# Designing a nanobody against a bacterial MPN domain

The target is the MPN domain of UPF0758 protein CBO3003/CLC_2900 from *Clostridium botulinum*.

Target sequence: KISTPLDVSNLVMEDMKYLKQEKLKILILNTKNIVTYIRDVFIGTLNSSIVHPREIFCEAIKKNGASIIICHNHPSGDPTPSKEDINITLRLKECGKLIGIDLLDHIIIGENKYVSMKEKGTI

Starting nanobody, numbered sequentially like the target: QVQLQESGGGLVQAGGSLRLSCAASGNITNLFYSGWYRQAPGKEREFVAGIMYGLENYADSVKGRFTISRDNAKNTVYLQMNSLKPEDTAVYYCAAIDGVTADSYWGQGTQVTVSS

Predicted complex (target, then binder):
């Protein structure tokens, strides 16, 4: 079901592109890359937009996930990754390798635009 | 800083048992995942077993023979290794992950040698 970053964007763009606060979605996938569960995580304020790795991976384990994709929006409409976005992506990728639940991509949603960390080569 | 110290390695005959320990010290409040990995000479490091809040996961090659456990009072994770085979010979490393920062920490390793 998910084969490309565009597939992820198509799944979440309409829900996320006009949000006024940062929202994170955790997409949990099975071994066939089918999204079986989506968790919306309320971040509150921009300063608290980063979800702790334990919350992400605990949810994936509870749902018997084989892999995860994370998505978040930039309320500005500009999906360009911040340095913090890049750093957390790299850290979550390393966590996933150790735990055995791979982070396949991190998609940043802007206004009818997205950035894929996998397409950019970050991961 | 988190320090992990493995112990319990050694020489054992095939069919025997060993129990490895991984004691954690330092700023350990946020550790949420602990795991055992091993590396045989000339091979890449491979996953053996992991534990997160009582949820256990094992590599297929060790299922039914190895058991991971945690003693929270001692901040120590164990790997009980039964029915050991020469193929289990490796340096065994423990690792832990901080649940807030995603930082990973590794021990220095302990040698396990299984003789026929």
């Amino acid at each position: 079901k998910i084969s490309t970053p565009l597939d992820v964007s198509n799944l979440v763009m309409e829900d996320m592109k006009y949000l006024k606060q940062e929202k994170l979605k955790i997409l949990i996938l099975n071994t066939k890359n089918i999204v079986t569960y989506i968790r919306d995580v309320f971040i509150g304020t921009l300063n608290s937009s980063i979800v702790h790795p334990r919350e992400i991976f605990c949810e994936a384990i509870k749902k018997n996930g084989a892999s995860i994709i994370i998505c978040h929006n930039h309320p500005s409409g500009d999906p360009t990754p911040s340095k913090e976005d890049i750093n957390i992506t790299l850290r979550l990728k390393e966590c996933g390798k150790l735990i055995g639940i791979d982070l396949l991509d991190h998609i940043i949603i802007g206004e009818n635009k997205y950035v894929s960390m996998k397409e950019k080569g970050t991961i | 800083q988190v320090q992990l110290q493995e112990s319990g390695g050694g020489l054992v005959q095939a069919g025997g048992s060993l129990r490895l320990s991984c004691a954690a010290s330092g700023n350990i409040t946020n550790l949420f995942y602990s795991g055992w990995y091993r590396q045989a000479p000339g091979k890449e490091r491979e996953f053996v077993a992991g534990i997160m809040y009582g949820l256990e996961n094992y590599a297929d090659s060790v299922k039914g023979r190895f058991t991971i456990s945690r003693d929270n009072a001692k901040n120590t994770v164990y790997l009980q290794m039964n029915s050991l085979k020469p193929e289990d010979t490796a340096v065994y490393y423990c690792a832990a992950i901080d649940g807030v920062t995603a930082d990973s920490y590794w021990g220095q390793g302990t040698q396990v040698t299984v003789s026929s």

Structures and outcomes alike are computed, resting on a model's own judgment of each interface, and nothing here was measured.

## 1. Tyr53Asp/Gly99Glu

Round 1 changed two binder residues, Tyr53 in CDR2 to aspartate and Gly99 in CDR3 to glutamate. Predicted affinity was about level with the starting design, which stayed the baseline. Tyr53 had packed against the target's Cys58; Asp53 formed a salt bridge with the target's Arg54 instead. Gly99 had shared a backbone-to-backbone hydrogen bond with Arg54, and Glu99 replaced it with a salt bridge to the same residue, plus a backbone hydrogen bond to Arg91. Nearby, Val100 lost His52 and Ala102 lost Pro53. The new charge pairing may simply have offset the lost contacts.

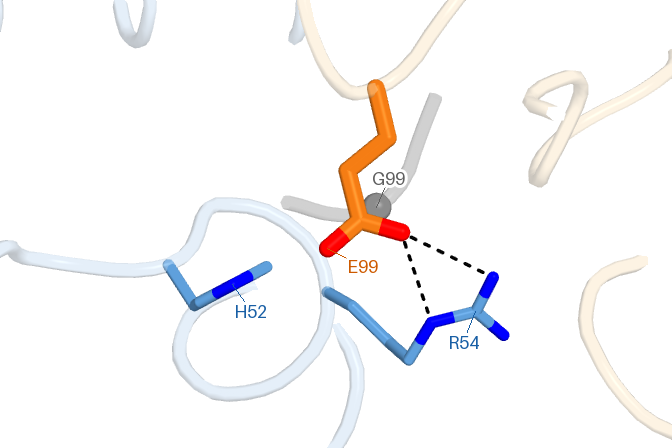
Gly99Glu beside the target's His52 and Arg54, with the old side chain in gray, the new one in orange and the target's residues in blue. Dashes in these pictures mark polar contacts in a single prediction; the description keeps to bonds found in a majority of the models.

## 2. Gly99Asp

Round 2 placed aspartate, one carbon shorter than glutamate, at binder position 99 in CDR3. The variant came out behind in the prediction, and the baseline stayed. Asp99 made a salt bridge with the target's Arg54 and a backbone hydrogen bond to His52, but glycine's backbone bond with Arg54 was gone, as was Val100's packing on His52. Leu55 and Ser104 of the binder even gained contacts, with Lys62 and Leu98. On paper that looks like a fair trade, so the contacts don't explain the drop.

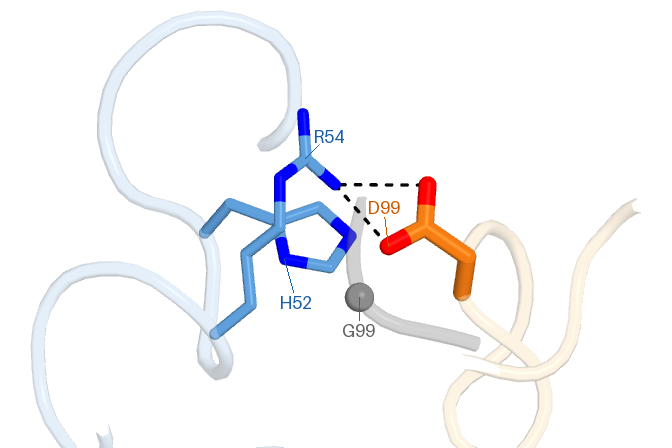
Gly99Asp near the target's His52 and Arg54.

## 3. Phe32His

Round 3 swapped Phe32, in CDR1, for histidine. The model saw no real difference in binding, and the baseline was kept. Phe32 had packed on the target's Arg54 and Ile99, whereas His32 held no steady contact. The whole pose shifted: the binder's Phe47 now reached Ile99 and Gly100, and Tyr37 hydrogen-bonded to the backbone of Lys97, while Ile97, Gly99 and Val100 each lost a contact. The gains from the framework residues may have made up for the missing aromatic ring.

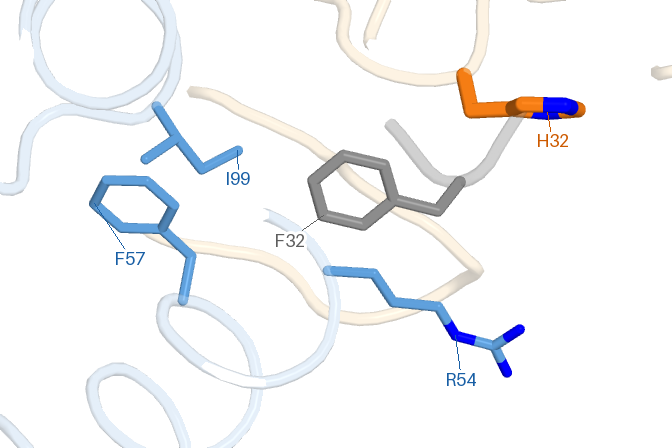
Phe32His with the target's Arg54, Phe57 and Ile99.

## 4. Tyr53Arg

Round 4 returned to binder position 53 in CDR2, this time with arginine. Predicted affinity barely moved, so the baseline held. Like the tyrosine before it, Arg53 packed on the target's Cys58, but it also brought a positive charge close to Arg54, which is positive too. The retained packing may have balanced that unfavorable pairing.

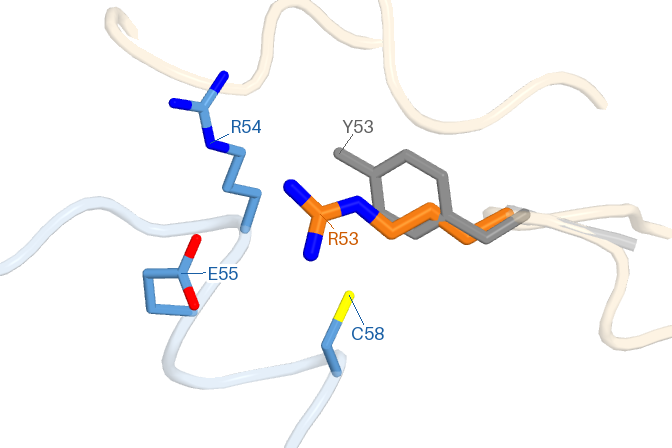
Tyr53Arg near the target's Arg54, Glu55 and Cys58.

## 5. Ala102Val

Round 5 enlarged Ala102, in CDR3, to valine. The change is predicted to diminish binding, and it was not kept. In the baseline, Ala102 sat against the target's Pro53 and Arg91. For the valine variant the model settled on no reliable pose, so there are no new contacts to compare, and the old ones don't show why so modest an enlargement should matter.

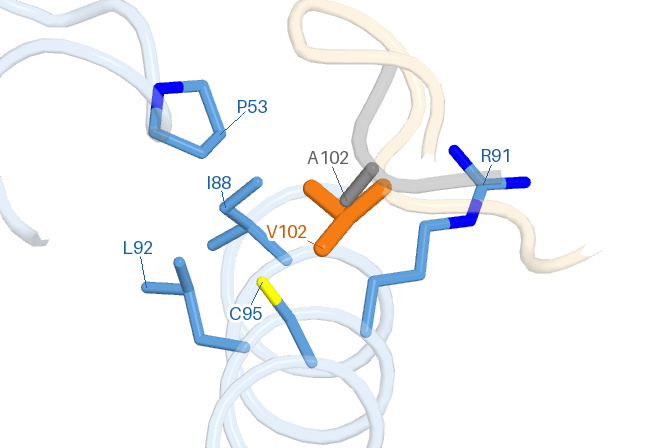
Ala102Val in the neighborhood of the target's Pro53, Ile88, Arg91, Leu92 and Cys95.

## 6. Tyr33Ile/Met52Leu/Ala102Glu

Round 6 combined three changes in the binder: Tyr33 in CDR1 to isoleucine, Met52 in CDR2 to leucine, and Ala102 in CDR3 to glutamate. The trio is predicted to bind better, and all three changes entered the baseline. Tyr33 had hydrogen-bonded to the backbone of the target's Leu98 and packed on Ile99; Ile33 gave up that bond and packed on Cys95, Leu98 and Ile99. Leu52 kept Cys58 and Ile61, exchanging Ile99 for Phe57. Glu102 added a salt bridge with Arg91. The pose also shifted, bringing the binder's Phe47 onto Ile99 and Gly100. Better greasy packing and a matched charge are both plausible reasons, but the round can't divide the credit.

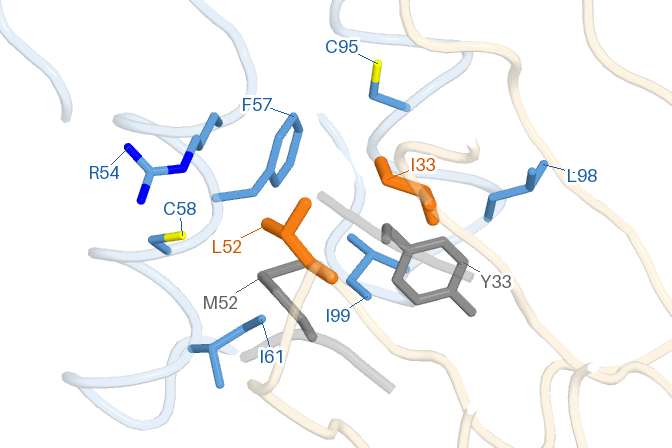
Tyr33Ile and Met52Leu with the target's Arg54, Phe57, Cys58, Ile61, Cys95, Leu98 and Ile99.

## 7. Ile33Tyr/Tyr53Asp

Round 7 put tyrosine back at binder position 33 and paired it with aspartate at position 53. Together they are predicted to destabilize the complex, and the baseline was unchanged. Tyr33 regained its hydrogen bond to the backbone of the target's Leu98 but lost its packing on Cys95. Tyr53, which in this baseline lay against Arg54, gave way to an aspartate that formed a salt bridge with it. Elsewhere, Tyr37 lost its hydrogen bond to the backbone of Lys97. The polar tyrosine may suit this greasy patch less well than isoleucine, though two changes at once leave that open.

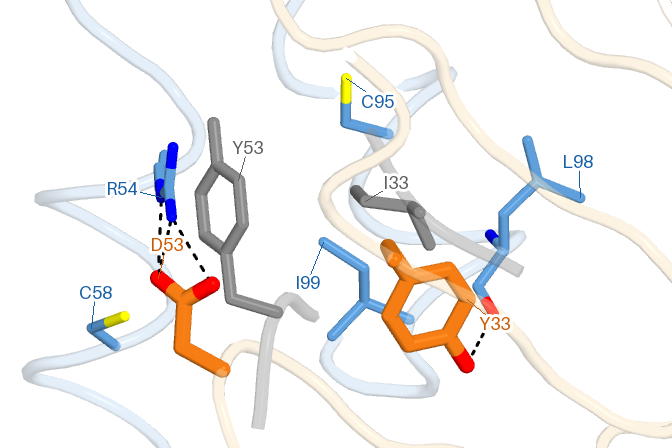
Ile33Tyr and Tyr53Asp with the target's Arg54, Cys58, Cys95, Leu98 and Ile99.

## 8. Ile97Val

Round 8 trimmed a single carbon from Ile97, in CDR3, to give valine. Predicted affinity decreased sharply, and the baseline stayed. Ile97 had packed on the target's Glu94, Cys95 and Leu98; with valine, the model could not place the binder with confidence. Valine is just as greasy in character, so the loss suggests that this spot depends on how well the side chain fills it.

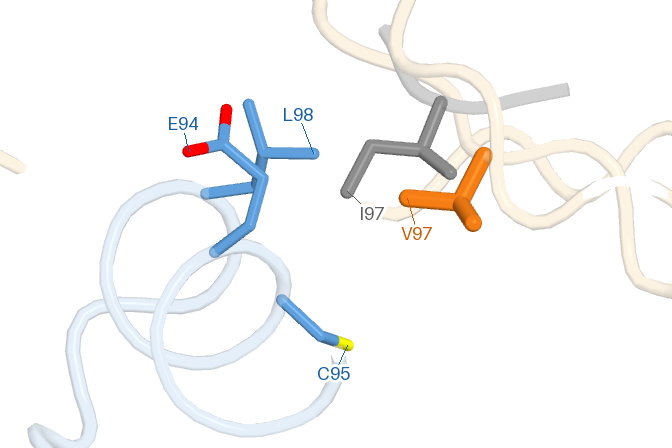
Ile97Val facing the target's Glu94, Cys95 and Leu98.

## 9. Ala95Ile

Round 9 replaced the small Ala95, in CDR3, with isoleucine. The variant is predicted to bind worse, and the baseline was retained. Both side chains packed on the target's Leu98, but the pose moved around the larger one. Tyr37 lost its hydrogen bond to the backbone of Lys97, and Phe47 traded Ile99 and Gly100 for Leu98. Isoleucine was probably too bulky to fit without pushing the binder out of place.

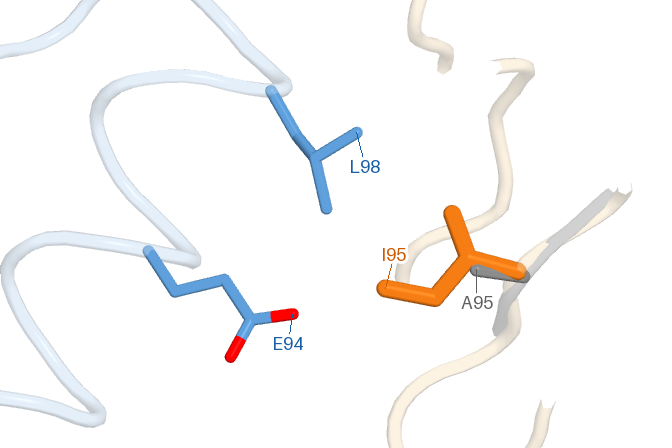
Ala95Ile near the target's Glu94 and Leu98, with the old binder laid onto the new pose.

## 10. Leu52Trp

Round 10 exchanged Leu52, in CDR2, for tryptophan. It came out far behind in the prediction and was dropped. Leu52 had nestled against the target's Phe57, Cys58 and Ile61, while the tryptophan variant yielded no dependable pose. Tryptophan is greasy enough for this company but much larger, so lack of room is the likeliest reason.

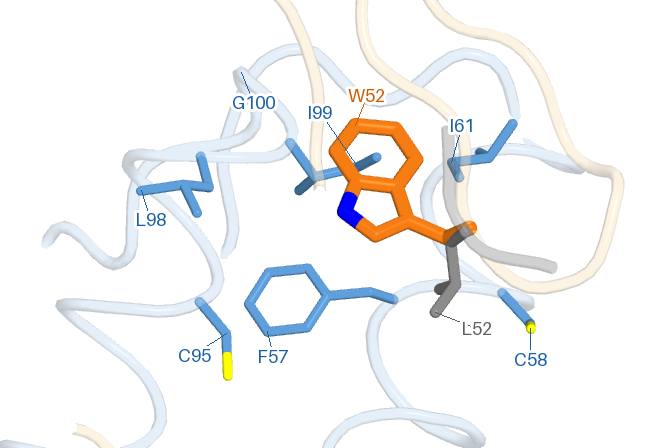
Leu52Trp, laid onto the earlier design's pose, with the target's Phe57, Cys58, Ile61, Cys95, Leu98, Ile99 and Gly100.

## 11. Asn30Ile/Phe32Leu/Gly99Glu

Round 11 made three changes in the binder: Asn30 to isoleucine and Phe32 to leucine, both in CDR1, and Gly99 to glutamate in CDR3. The prediction hardly changed, and none was carried forward. Position 30 had no steady contact before or after. Phe32 had packed on the target's Pro53, Arg54 and Cys95, and Leu32 held onto none of them. Glu99 gained a hydrogen bond to His52, where glycine had made no steady contact. Meanwhile Ile33 lost Leu98 and Ile99. Gains and losses may have canceled.

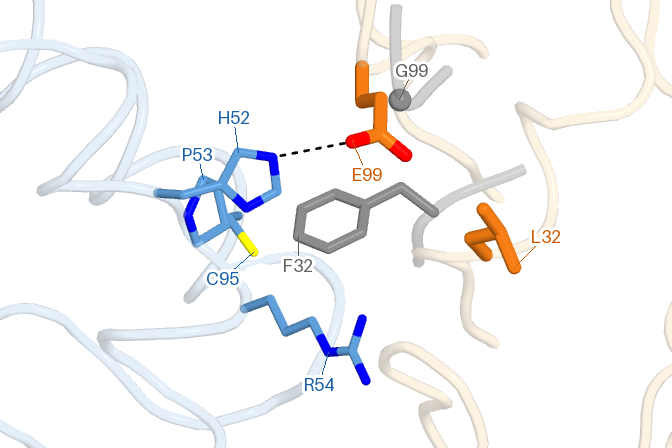
Phe32Leu and Gly99Glu with the target's His52, Pro53, Arg54 and Cys95.

## 12. Tyr53Asp

Round 12 tested aspartate at binder position 53 by itself. This time predicted affinity increased, and Asp53 joined the baseline. Tyr53 had only packed on the target's Arg54; Asp53 kept that contact and added a salt bridge, while the neighboring Leu52 also reached Arg54. A negative charge beside a positive one is the natural explanation. The result also sheds light on round 7, which started from the same baseline: with aspartate favorable alone, the return to Tyr33 looks like the harmful half of that pair.

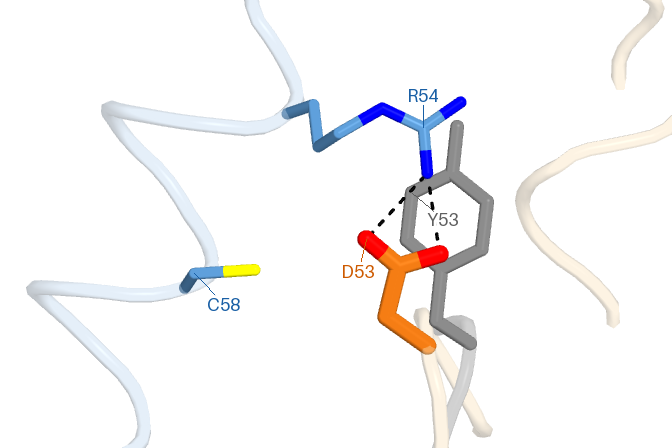
Tyr53Asp with the target's Arg54 and Cys58.

## 13. Phe32Leu

Round 13 tried leucine alone at binder position 32 in CDR1. The model rated it on a par with the baseline, which stayed as it was. Phe32 had packed on the target's Arg54 and Cys95; Leu32 kept Arg54 and swapped Cys95 for His52. An aromatic ring does not seem essential here.

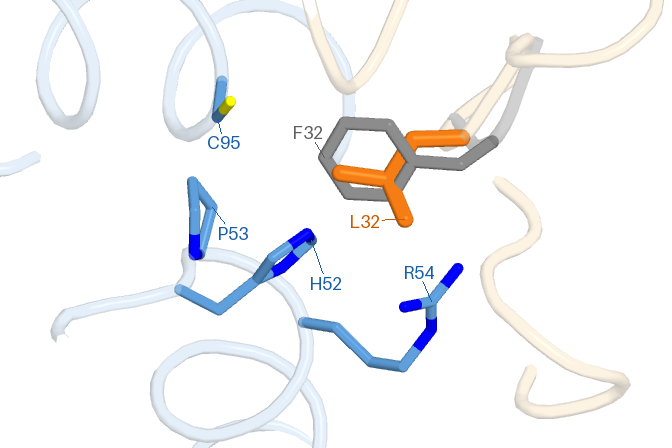
Phe32Leu with the target's His52, Pro53, Arg54 and Cys95.

## 14. Asn57Leu/Ile97Leu

Round 14 introduced two leucines into the binder, replacing Asn57 in CDR2 and Ile97 in CDR3. The pair is predicted to weaken binding severely, and the baseline stood. Asn57's side chain had hydrogen-bonded to the backbone of the target's Ile99; Leu57 could not, and packed on Ile101 instead. Leu97 kept Cys95 and Leu98 but lost Glu94. The missing polar contact and the altered shape at position 97 could each have contributed.

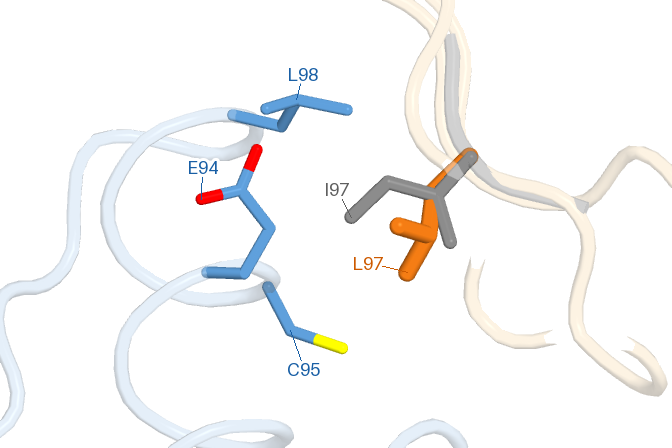
Ile97Leu facing the target's Glu94, Cys95 and Leu98.

## 15. Gly50Glu/Glu56Arg

Round 15 changed two more CDR2 residues of the binder, Gly50 to glutamate and Glu56 to arginine. Binding is predicted to be far worse, and neither change was kept. Both originals had only light contact with the target, Gly50 with Leu98 and Ile99, and Glu56 with Ile61. The double variant gave no trustworthy pose. Setting large charged side chains beside greasy target residues is a likely problem, though the two changes can't be told apart.

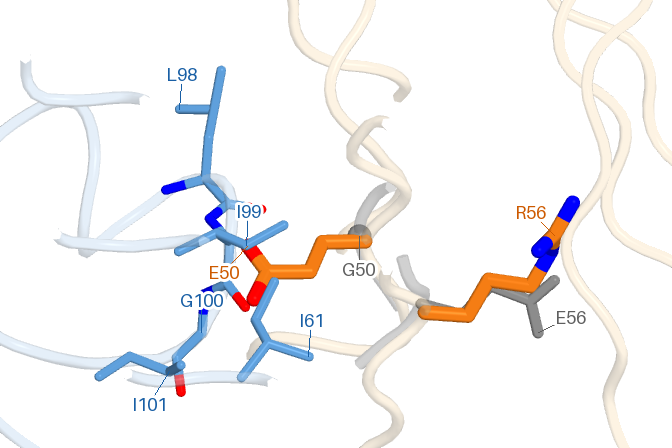
Gly50Glu and Glu56Arg, laid onto the earlier design's pose, with the target's Ile61, Leu98, Ile99, Gly100 and Ile101.

## 16. Ser34Asn/Ile51Phe/Leu55Ile

Round 16 altered three binder residues: Ser34 in CDR1 to asparagine, and Ile51 and Leu55 in CDR2 to phenylalanine and isoleucine. The combination is predicted to destabilize the complex badly, and the baseline remained. Leu55 had packed on the target's Cys58, Ile61 and Lys62, while Ser34 and Ile51 lightly met Leu98 and Ile99. The model offered no firm pose for the variant. Added bulk at 34 and 51 may have been hard to fit, but the blame can't be assigned.

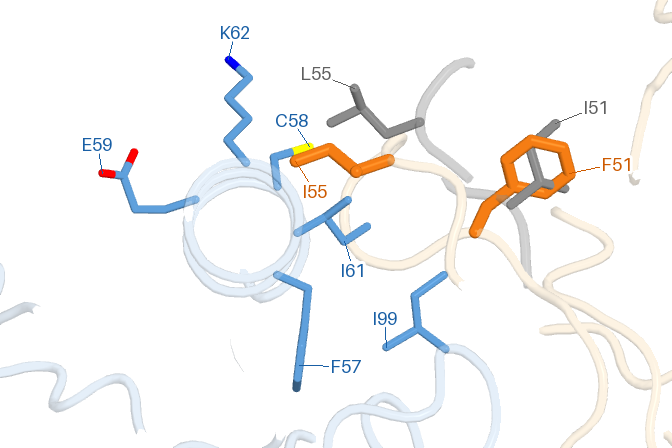
Ile51Phe and Leu55Ile, laid onto the earlier design's pose, with the target's Phe57, Cys58, Glu59, Ile61, Lys62 and Ile99.

## 17. Gly99Glu/Ser104Thr

Round 17 changed two CDR3 residues of the binder, Gly99 to glutamate and Ser104 to threonine. The pair is predicted to boost binding, and both changes joined the baseline. Gly99 had only grazed the target's His52. Glu99 hydrogen-bonded to it, formed a salt bridge with Arg54 and made a backbone hydrogen bond to Arg91. Thr104 kept serine's hydrogen bond to Glu94 and now packed on Leu98. Glutamate's charge fits this positive corner, and threonine's extra methyl group may help too, but their shares are unknown.

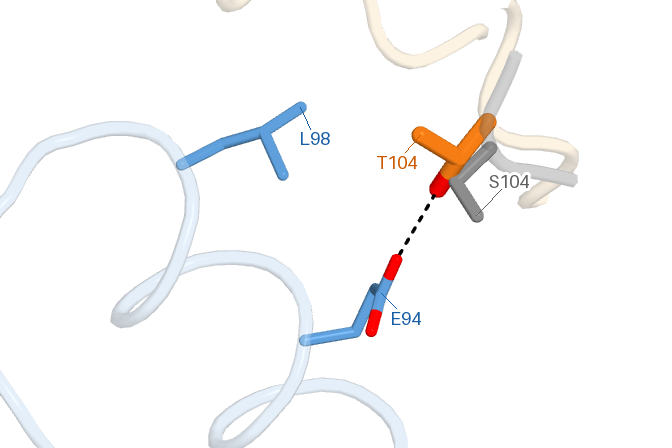
Ser104Thr with the target's Glu94 and Leu98.

## 18. Leu55Pro

Round 18 substituted proline for Leu55, in CDR2. Predicted affinity fell steeply, and the baseline was untouched. Leu55 had packed on the target's Cys58, Ile61 and Lys62; the proline variant had no pose the model could stand behind. Proline is smaller and more rigid, so it probably can't fill leucine's place.

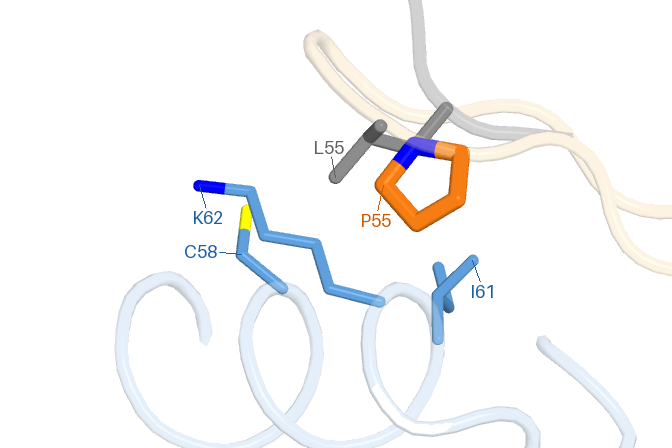
Leu55Pro, laid onto the earlier design's pose, with the target's Cys58, Ile61 and Lys62.

## 19. Glu102Gly

Round 19 removed the side chain of Glu102, in CDR3, by changing it to glycine. The prediction stayed roughly where it was, so the baseline kept its glutamate. Glu102 had formed a salt bridge with the target's Arg91, and Gly102 scarcely met that residue. Phe47 also lost Leu98. This salt bridge may add little, perhaps because other contacts already hold the region in place.

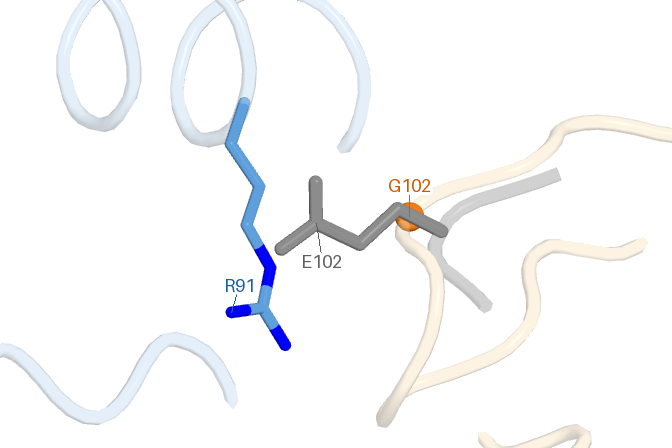
Glu102Gly beside the target's Arg91.

## The final design

The best design overall is the baseline set in round 17. It carries Tyr33Ile, Met52Leu, Tyr53Asp, Gly99Glu, Ala102Glu and Ser104Thr, and is predicted to bind far better than the starting nanobody.

Final nanobody: QVQLQESGGGLVQAGGSLRLSCAASGNITNLFISGWYRQAPGKEREFVAGILDGLENYADSVKGRFTISRDNAKNTVYLQMNSLKPEDTAVYYCAAIDEVTEDTYWGQGTQVTVSS

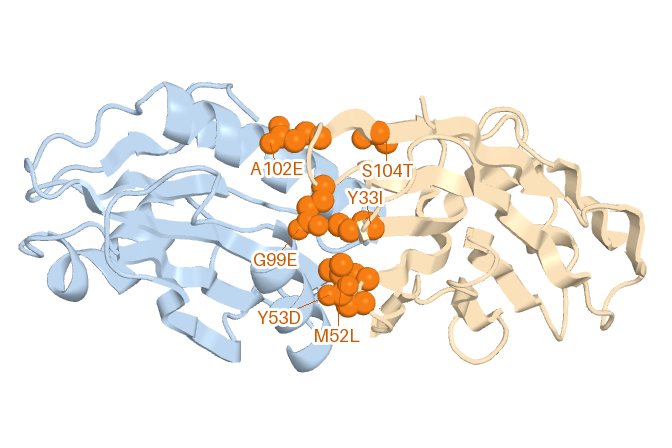
The whole final complex, with the target in pale blue, the binder in pale orange and the side chains that differ from the start as orange spheres.

## What this target wants from a binder

The predictions favor a greasy core with well-placed charges around it. In the core, binder position 97 wants isoleucine: valine alone failed, and leucine failed alongside another change. Position 55 wants leucine, with proline clearly unfavorable. Position 52 suits leucine and has no room for tryptophan, and position 95 should stay small. At position 33, isoleucine looks better than tyrosine, judging from rounds 7 and 12 together.

Around the core, the target's Arg54 favors a negative partner. Aspartate at binder position 53 helped by itself in the improved baseline, though not in every combination. At position 99, glutamate is the better-supported choice, but its gain came together with Ser104Thr, and the shorter aspartate did worse in the starting design. Glu102 pairs with the target's Arg91 yet seems dispensable. Position 32 tolerates phenylalanine, leucine or histidine.

The predictions advise against disturbing positions 34, 50, 51, 56 and 57 without testing each change singly, since they were altered only in combinations that failed. They also caution that a new salt bridge is no guarantee of a gain: what surrounds it matters as much.